A nanobody against a DprA winged helix domain

The site on this DprA winged helix domain-containing protein from Symbiobacterium thermophilum is chemically mixed. Leucines lie among charged and polar side chains on two helices, and the surface continues over neighbouring loops and strands. A binder has to cover the nonpolar parts without stranding polar groups that give up their water. Every structure and binding outcome here comes from computation, not experiment.

Target: MTADLNAVRLEAALYFQRNPFARETPESLALRLGRPETLVEPALGQLVELQVLERRGRLYRYCRPYVAPAWDEAPSTR

Starting nanobody: QVQLVESGGGLVQAGASLRLSCAASGSGLGAGFYRMGWYRQAPGKQRELVAAISSVGDKTNYADSVKGRFTISRDRAKNMVYLQMNSLKPEDTAVYYCNFLGLSLSGLFTSWGQGTQVTVSS

This is the structural model for those sequences.
């Protein structure tokens, strides 16, 4: 029975849809949603599998709409 | 629930191109979060992911064996997903299946098409 996981996964997806520039760890999102980390972490993993989110280290963020890079764009600063 | 209908398969010679189409319909299309894509299965082999595209930002994912040759795209208005297959090789011979993976309150749900045969002769 995974009803709570299903709810947490949808809540997380909706949070990122409404906050597309947010960057969250499993811990910070758990606090924000009022849900246990034991549900949030697997929910985030499944959203990455769905390609709704992407993960860099411990941070998760919304997959942004494609924006073609300008032909003259290069890494600018360090 | 989502129903998927594939088309565009056939017999071609190596080096040719084909374009597969997948039409999606049904009540499950109201899900705001889903991934559509293509898997393939050659005789005696396991089904493998070929390409997928997300409802979020059209984020794509490709198998290494098809990168640079295949392009996945979609038409949001028509609920269609396309696989443009260029520079086809005999190794691409398989049944190609459209796949839908969606998120709902009752969980993840998946649907499969019936498959379309692609045969690449040398």
């Amino acid at each position: 029975m995974t009803a709570d996981l299903n709810a947490v996964r949808l809540e997380a997806a909706l949070y990122f849809q409404r906050n597309p520039f947010a960057r969250e760890t499993p811990e910070s999102l758990a606090l924000r949603l009022g849900r246990p980390e034991t549900l949030v972490e697997p929910a985030l993993g499944q959203l990455v599998e769905l390609q709704v989110l992407e993960r860099r280290g411990r941070l998760y963020r919304y997959c942004r709409p494609y924006v073609a890079p300008a032909w003259d764009e290069a890494p600018s600063t360090r | 629930q989502v129903q998927l209908v594939e088309s565009g398969g056939g017999l071609v010679q190596a080096g040719a191109s084909l374009r597969l189409s997948c039409a999606a319909s049904g009540s499950g299309l109201g899900a705001g979060f889903y991934r559509m894509g293509w898997y393939r299965q050659a005789p005696g082999k396991q089904r493998e992911l070929v390409a997928a595209i997300s409802s979020v930002g059209d984020k794509t994912n490709y198998a290494d064996s098809v990168k640079g040759r295949f392009t996945i795209s979609r038409d949001r208005a028509k609920n269609m997903v396309y696989l443009q297959m260029n520079s086809l090789k005999p190794e691409d011979t398989a049944v190609y299946y459209c796949n839908f993976l969606g998120l709902s309150l009752s969980g993840l749900f998946t649907s499969w098409g019936q498959g379309t045969q692609v045969t690449v002769s040398s």

Numbering runs sequentially along each chain, not by an antibody scheme. All replacements are in the nanobody, and each mutant is compared with the parent, the best design so far.

Mutant 1. Tyrosine in place of Phe33 (CDR1) and isoleucine in place of Lys59 (CDR2) make a far poorer predicted binder. The mutant cannot be placed reliably. In the parent, Phe33 lies against target Ala13, Leu14, Gln17 and Val52, where an added hydroxyl may be hard to accommodate. Lys59 forms a salt bridge with target Glu54, which isoleucine cannot do. Either change could be responsible, and the parent stays.

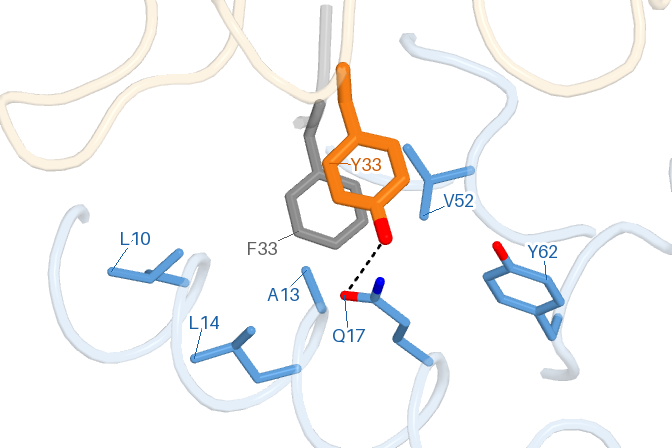
Tyrosine in place of Phe33 near target Ala13, Leu14, Gln17 and Val52, with the old side chain gray, the new one orange and target residues blue. These views use one predicted model apiece and draw its polar contacts as dashes; only those that persist from model to model count as bonds in the text.

Mutant 2. With isoleucine in place of Arg35 (CDR1) and leucine in place of Gly57 (CDR2), predicted affinity falls steeply. No trustworthy complex emerges. The parent's Arg35 hydrogen-bonds to the backbone of target Glu49 and rests against Leu50 and Gln51, while Gly57 only grazes the target. Isoleucine has neither arginine's reach nor its donor groups, a plausible cause of the drop.

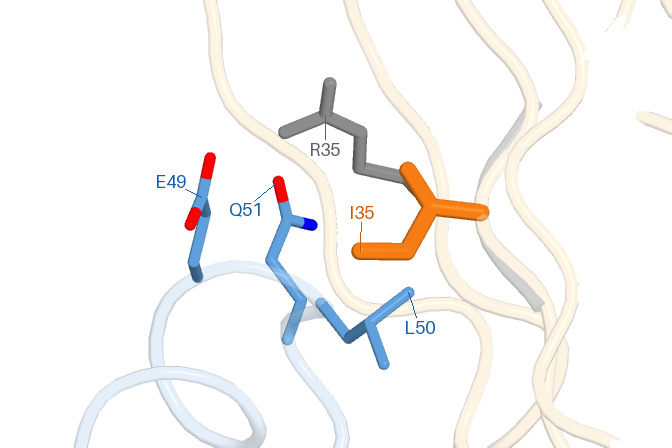
Isoleucine in place of Arg35, overlaid on the parent's pose beside target Glu49, Leu50 and Gln51.

Mutant 3. Phenylalanine in place of Gly57 (CDR2), with threonine in place of Leu105 (CDR3), comes out ahead in the prediction. The new ring covers target Tyr62, Cys63, Arg64 and Pro65, a surface that glycine left nearly bare. Thr105 only brushes target Leu10, where leucine had packed. Nearby, binder Leu103 gains target Leu50 and binder Val56 loses Cys63. The ring looks the likelier source of the gain, and both replacements pass into the new parent.

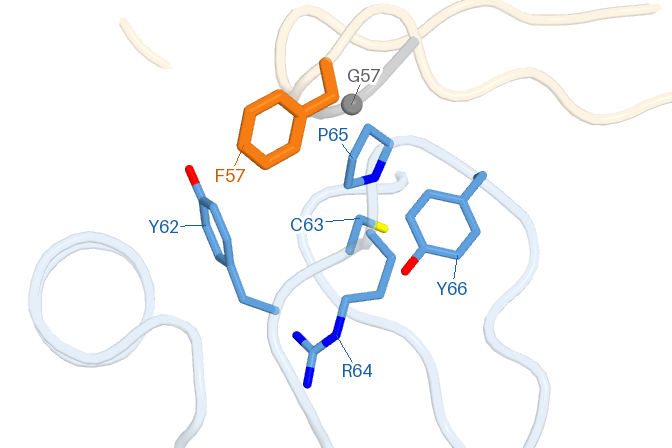
Phenylalanine in place of Gly57, with target Tyr62, Cys63, Arg64 and Pro65.

Mutant 4. The mutant with threonine in place of Val56 (CDR2) and leucine in place of Gly102 (CDR3) scores below the parent. Thr56 keeps valine's contacts with target Val52 and Tyr62 but brings a hydroxyl to that largely nonpolar spot. Leu102 finds no lasting partner. Binder Phe33 and Leu103 lose target Leu14 and Leu10 respectively, suggesting a looser fit on the helix. Neither replacement is kept.

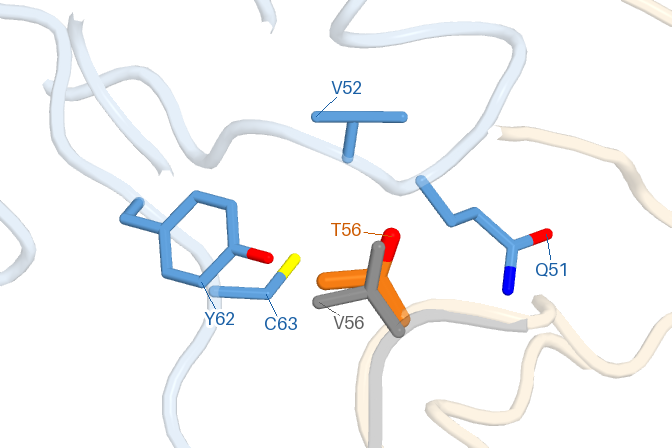
Threonine in place of Val56, with target Val52 and Tyr62.

Mutant 5. Predicted affinity rises with proline in place of Gly32 (CDR1) and serine in place of Asn61 (CDR2). Serine hydrogen-bonds to target Gln51, which asparagine scarcely reached. Position 32 has no stable target contact either way, but proline may stiffen the loop, and neighbouring Phe33 now also meets target Leu10. The two effects cannot be separated, and both replacements carry forward.

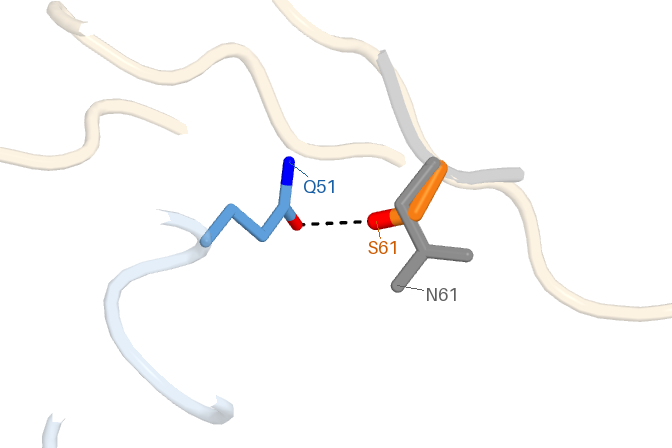
Serine in place of Asn61, with target Gln51.

Mutant 6. Lysine in place of Arg35 (CDR1), asparagine in place of Lys59 (CDR2) and tyrosine in place of Leu103 (CDR3) give what is expected to be a much weaker binder. Its position on the target is uncertain. Lysine keeps the charge at 35 but lacks arginine's flat array of donors. Neutral asparagine cannot form the salt bridge to target Glu54, and tyrosine may crowd the place Leu103 fills against target Arg9, Leu10 and Leu50.

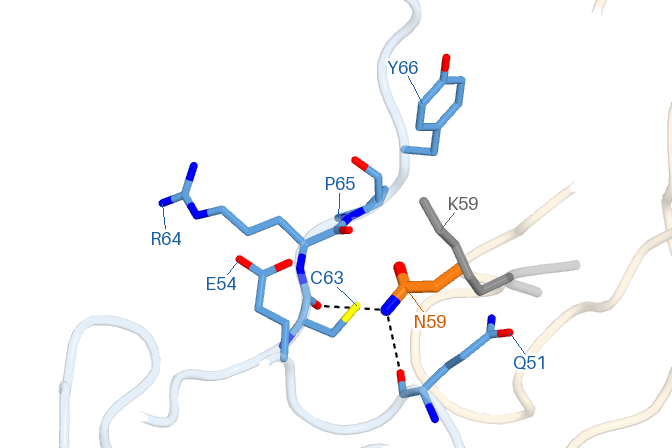
Asparagine in place of Lys59, with target Gln51, Glu54, Cys63 and Arg64.

Mutant 7. Tyrosine in place of Ser54 (CDR2) and tyrosine in place of Leu101 (CDR3) come out behind in the prediction. Tyr54 leans on target Leu50 and Gln51 without serine's hydrogen bonds to their backbone. Tyr101 keeps target Leu50 but loses Glu49. Binder Arg35 also loses its bond to the Glu49 backbone, so one or both rings may be displacing a useful neighbour. The parent is unchanged.

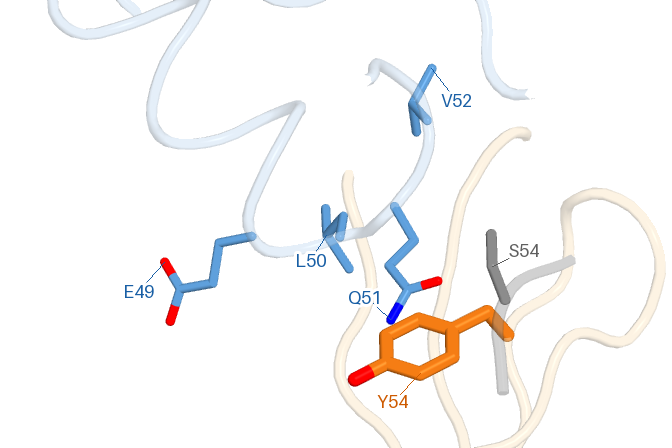
Tyrosine in place of Ser54, with target Glu49, Leu50, Gln51 and Val52.

Mutant 8. Glutamate in place of Tyr34 (CDR1), serine in place of Leu101 and arginine in place of Gly107 (both CDR3) score far below the parent. Serine hardly reaches target Leu50, which leucine had covered along with Glu49. Glu34 makes no lasting contact, and Arg107, like glycine, only skims target Asn6 and Arg9. Binder Arg35 gains a hydrogen bond to target Gln51, while Ser54 loses one to Leu50. Exposing Leu50 probably contributes to the decline.

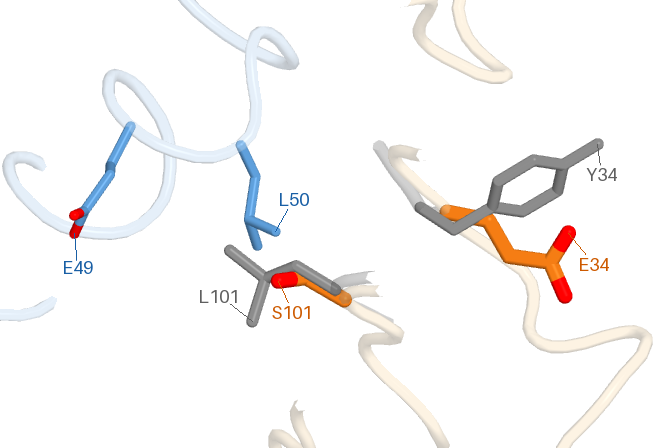
Serine in place of Leu101 and glutamate in place of Tyr34, with target Glu49 and Leu50.

Mutant 9. Arginine in place of Ser54 and asparagine in place of Val56, both in CDR2, lower predicted affinity sharply. The model settles on no dependable arrangement. Ser54 sits close against the backbone of target Leu50 and Gln51, probably with little room for arginine. Asparagine would present a polar amide to target Val52 and Tyr62, where valine offers hydrocarbon.

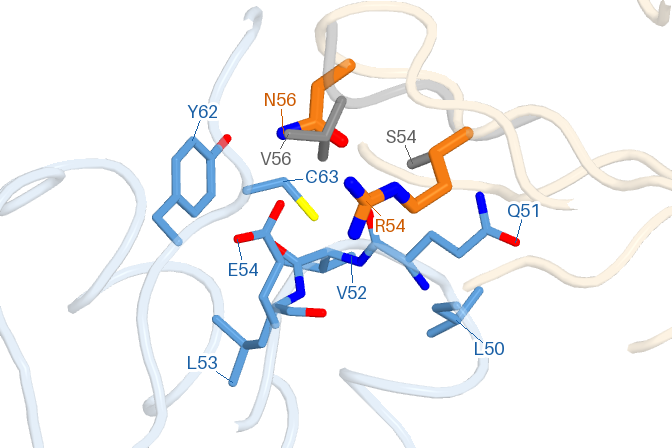
Arginine in place of Ser54 and asparagine in place of Val56, overlaid on the parent's pose near target Leu50, Gln51, Val52 and Tyr62.

Mutant 10. Isoleucine in place of Arg35 (CDR1), with tyrosine in place of Ser54 (CDR2), yields a much poorer predicted binder. No credible pose results. In the parent, these two residues hydrogen-bond to the target backbone from Glu49 to Gln51. Mutant 7 still docked with Tyr54, which casts suspicion on the loss of arginine, although the accompanying replacements differ.

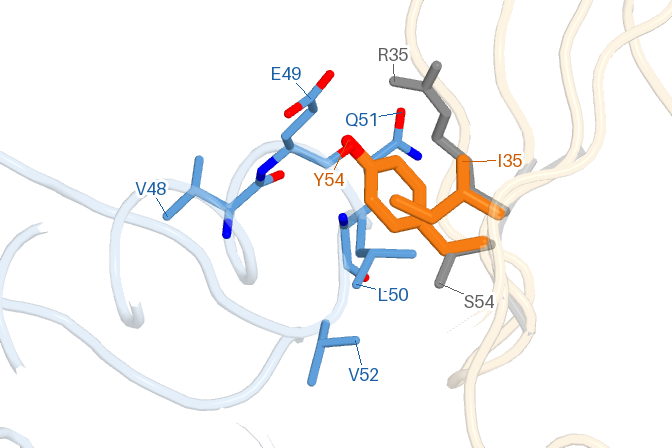
Tyrosine in place of Ser54 and isoleucine in place of Arg35, overlaid on the parent's pose beside target Glu49, Leu50 and Gln51.

Mutant 11. Serine in place of Phe33 (CDR1), glycine in place of Thr60 and valine in place of Ser61 (both CDR2) come out far behind in the prediction. The complex is too uncertain to read. Serine cannot fill the space the ring occupies among target Leu10, Ala13, Leu14, Gln17 and Val52, and valine lacks Ser61's hydroxyl for target Gln51. Thr60 has little contact to lose, though glycine could loosen the backbone.

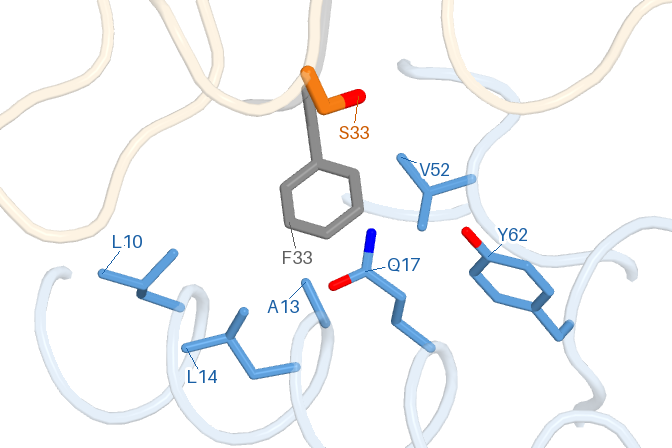
Serine in place of Phe33, overlaid on the parent's pose among target Leu10, Ala13, Leu14, Gln17 and Val52.

Mutant 12. Predicted affinity falls a long way with isoleucine in place of Arg35 (CDR1) and glycine in place of Phe57 (CDR2). Again the placement is unreliable. Glycine removes the ring that covers target Tyr62, Cys63 and Pro65, but the starting design docked without it. The missing arginine and its bond to target Glu49 therefore better explain the lost pose.

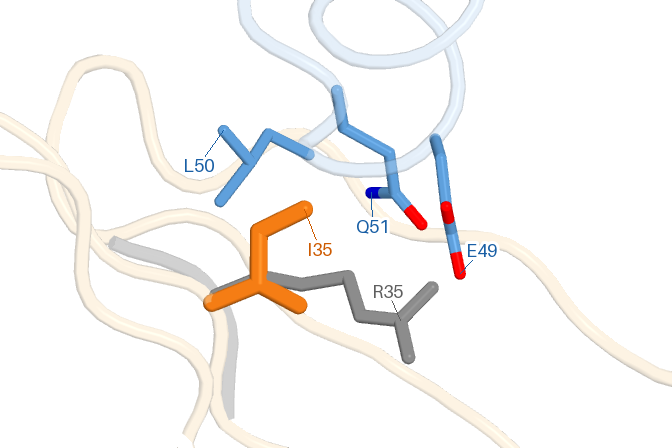
Isoleucine in place of Arg35, overlaid on the parent's pose with target Glu49, Leu50 and Gln51.

Mutant 13. Alanine in place of Ser54 (CDR2), tryptophan in place of Leu101 and phenylalanine in place of Leu108 (both CDR3) make a better predicted binder. Alanine stays against target Gln51 without serine's hydrogen bonds, so small size may matter more here than the hydroxyl. Trp101 meets target Glu49 and Leu50, as leucine did, but with a broader face. Phe108 keeps target Arg9 and Gln46 and gives up Leu50. No new partners appear, so closer packing is only a guess. All three replacements join the parent.

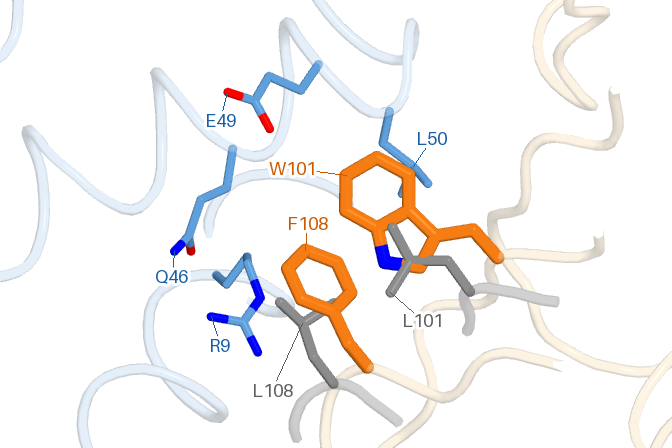
Phenylalanine in place of Leu108 and tryptophan in place of Leu101, with target Arg9, Gln46, Glu49 and Leu50.

Mutant 14. With histidine in place of Tyr34 (CDR1) and leucine in place of Phe57 (CDR2), the design is expected to be a far weaker binder. Leu57 touches target Cys63, Arg64 and Pro65 but loses Tyr62, suggesting that the aromatic ring fits better. Position 34 only grazes target Leu50 before and after, though it might help support the binder's loops. The contacts do not fully explain so large a drop.

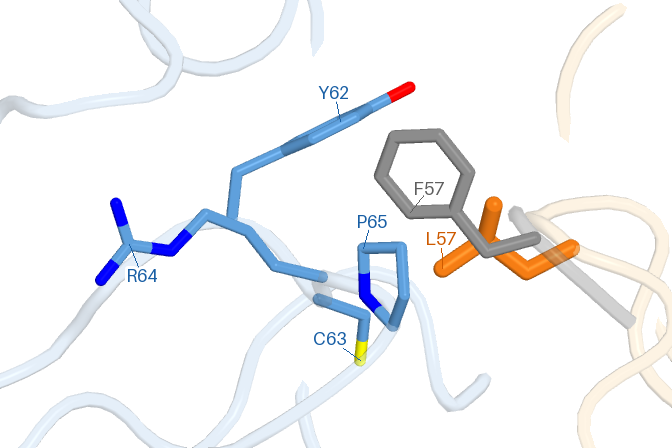
Leucine in place of Phe57, with target Tyr62, Cys63, Arg64 and Pro65.

Mutant 15. Glycine in place of Phe57 (CDR2) and leucine in place of Trp101 (CDR3) score far below the parent. Both restore starting residues. Gly57 retains only a faint touch on target Pro65, and Leu101 holds target Leu50 but not Glu49. Binder Val56 and Phe108 pick up target Cys63 and Leu50 respectively, apparently too little to compensate. At least one of the two rings seems important.

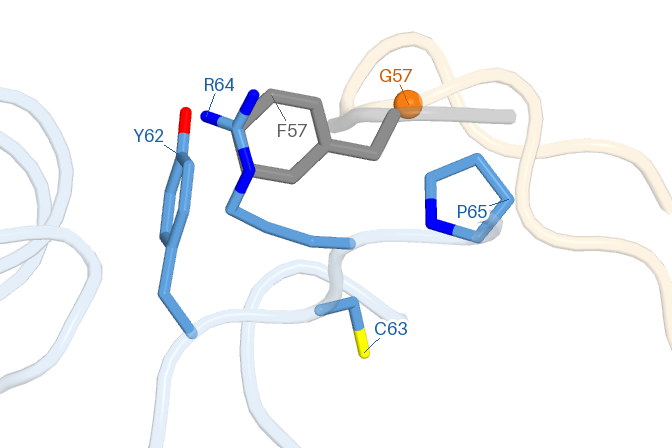
Glycine in place of Phe57, with target Tyr62, Cys63, Arg64 and Pro65.

Mutant 16. Isoleucine in place of Phe33 (CDR1), with asparagine in place of Ser61 (CDR2), is a far poorer predicted binder. No well-defined complex is found. Asn61 forfeits serine's hydroxyl for target Gln51, but earlier parents docked with it, which points toward position 33. Isoleucine is nonpolar, yet its branched shape probably cannot match a flat ring against target Leu10, Ala13, Leu14, Gln17 and Val52.

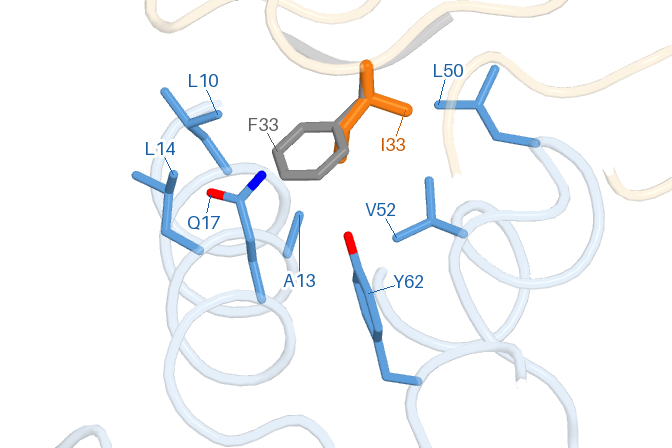
Isoleucine in place of Phe33, overlaid on the parent's pose among target Leu10, Ala13, Leu14, Gln17 and Val52.

Mutant 17. Tyrosine in place of Val56 (CDR2) and tyrosine in place of Thr105 (CDR3) come out far behind in the prediction. The nanobody shifts on the target. Tyr56 meets target Gln17 and Arg18 instead of Val52 and Tyr62, while Tyr105 adds target Ala7 to Leu10. New contacts form elsewhere, but binder Arg35 loses its bond to target Glu49 and its packing on Leu50. The added bulk seems to push the interface out of register.

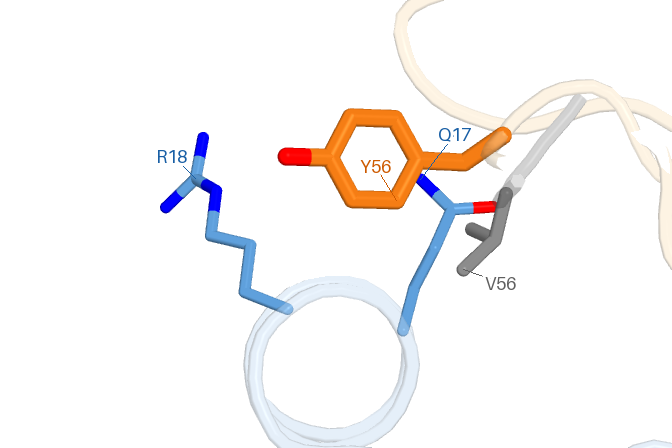
Tyrosine in place of Val56, with the parent overlaid on the mutant's pose beside target Gln17 and Arg18.

The best design is mutant 13, which carries Pro32, Ala54, Phe57, Ser61, Trp101, Thr105 and Phe108. It is predicted to bind far better than the starting nanobody, with a confidently modelled interface.

Final nanobody: QVQLVESGGGLVQAGASLRLSCAASGSGLGAPFYRMGWYRQAPGKQRELVAAIASVFDKTSYADSVKGRFTISRDRAKNMVYLQMNSLKPEDTAVYYCNFWGLSTSGFFTSWGQGTQVTVSS

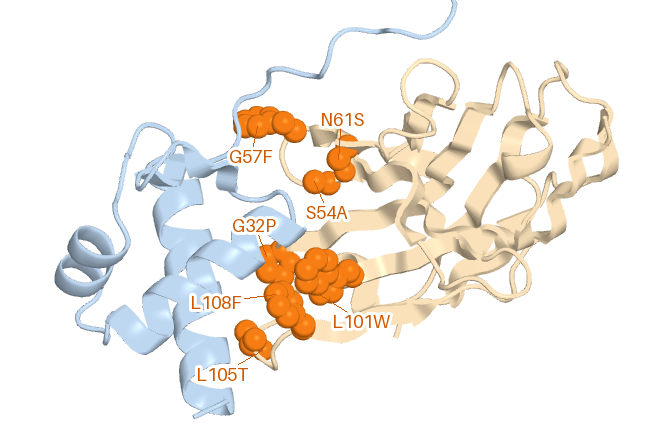
The final complex, with the target pale blue, the binder pale orange and side chains that differ from the start as orange spheres.

Every mutant combines replacements, so preferences at single positions remain inferences. The predictions favor aromatic cover at several points on the binder: Phe33 against the target's Leu10 to Gln17 helix face and Val52, Phe57 over target Tyr62, Cys63 and Pro65, Trp101 on target Glu49 and Leu50, and Phe108 by target Arg9 and Gln46. Compact nonpolar side chains fill in, with Val56 against target Val52 and Tyr62 and Leu103 against target Arg9, Leu10 and Leu50.

The favored polar anchors are binder Arg35 to the target's Glu49 backbone, Lys59 to target Glu54 and, through its own backbone, Gln51, Ser61 to target Gln51, and the Ser106 backbone to target Asn6. Position 54 does best small. The predictions argue against replacing Phe33 or Arg35 even with similar residues, removing the charge at 59, shrinking 57 or 101, and putting bulk at 54 or either bulk or polarity at 56.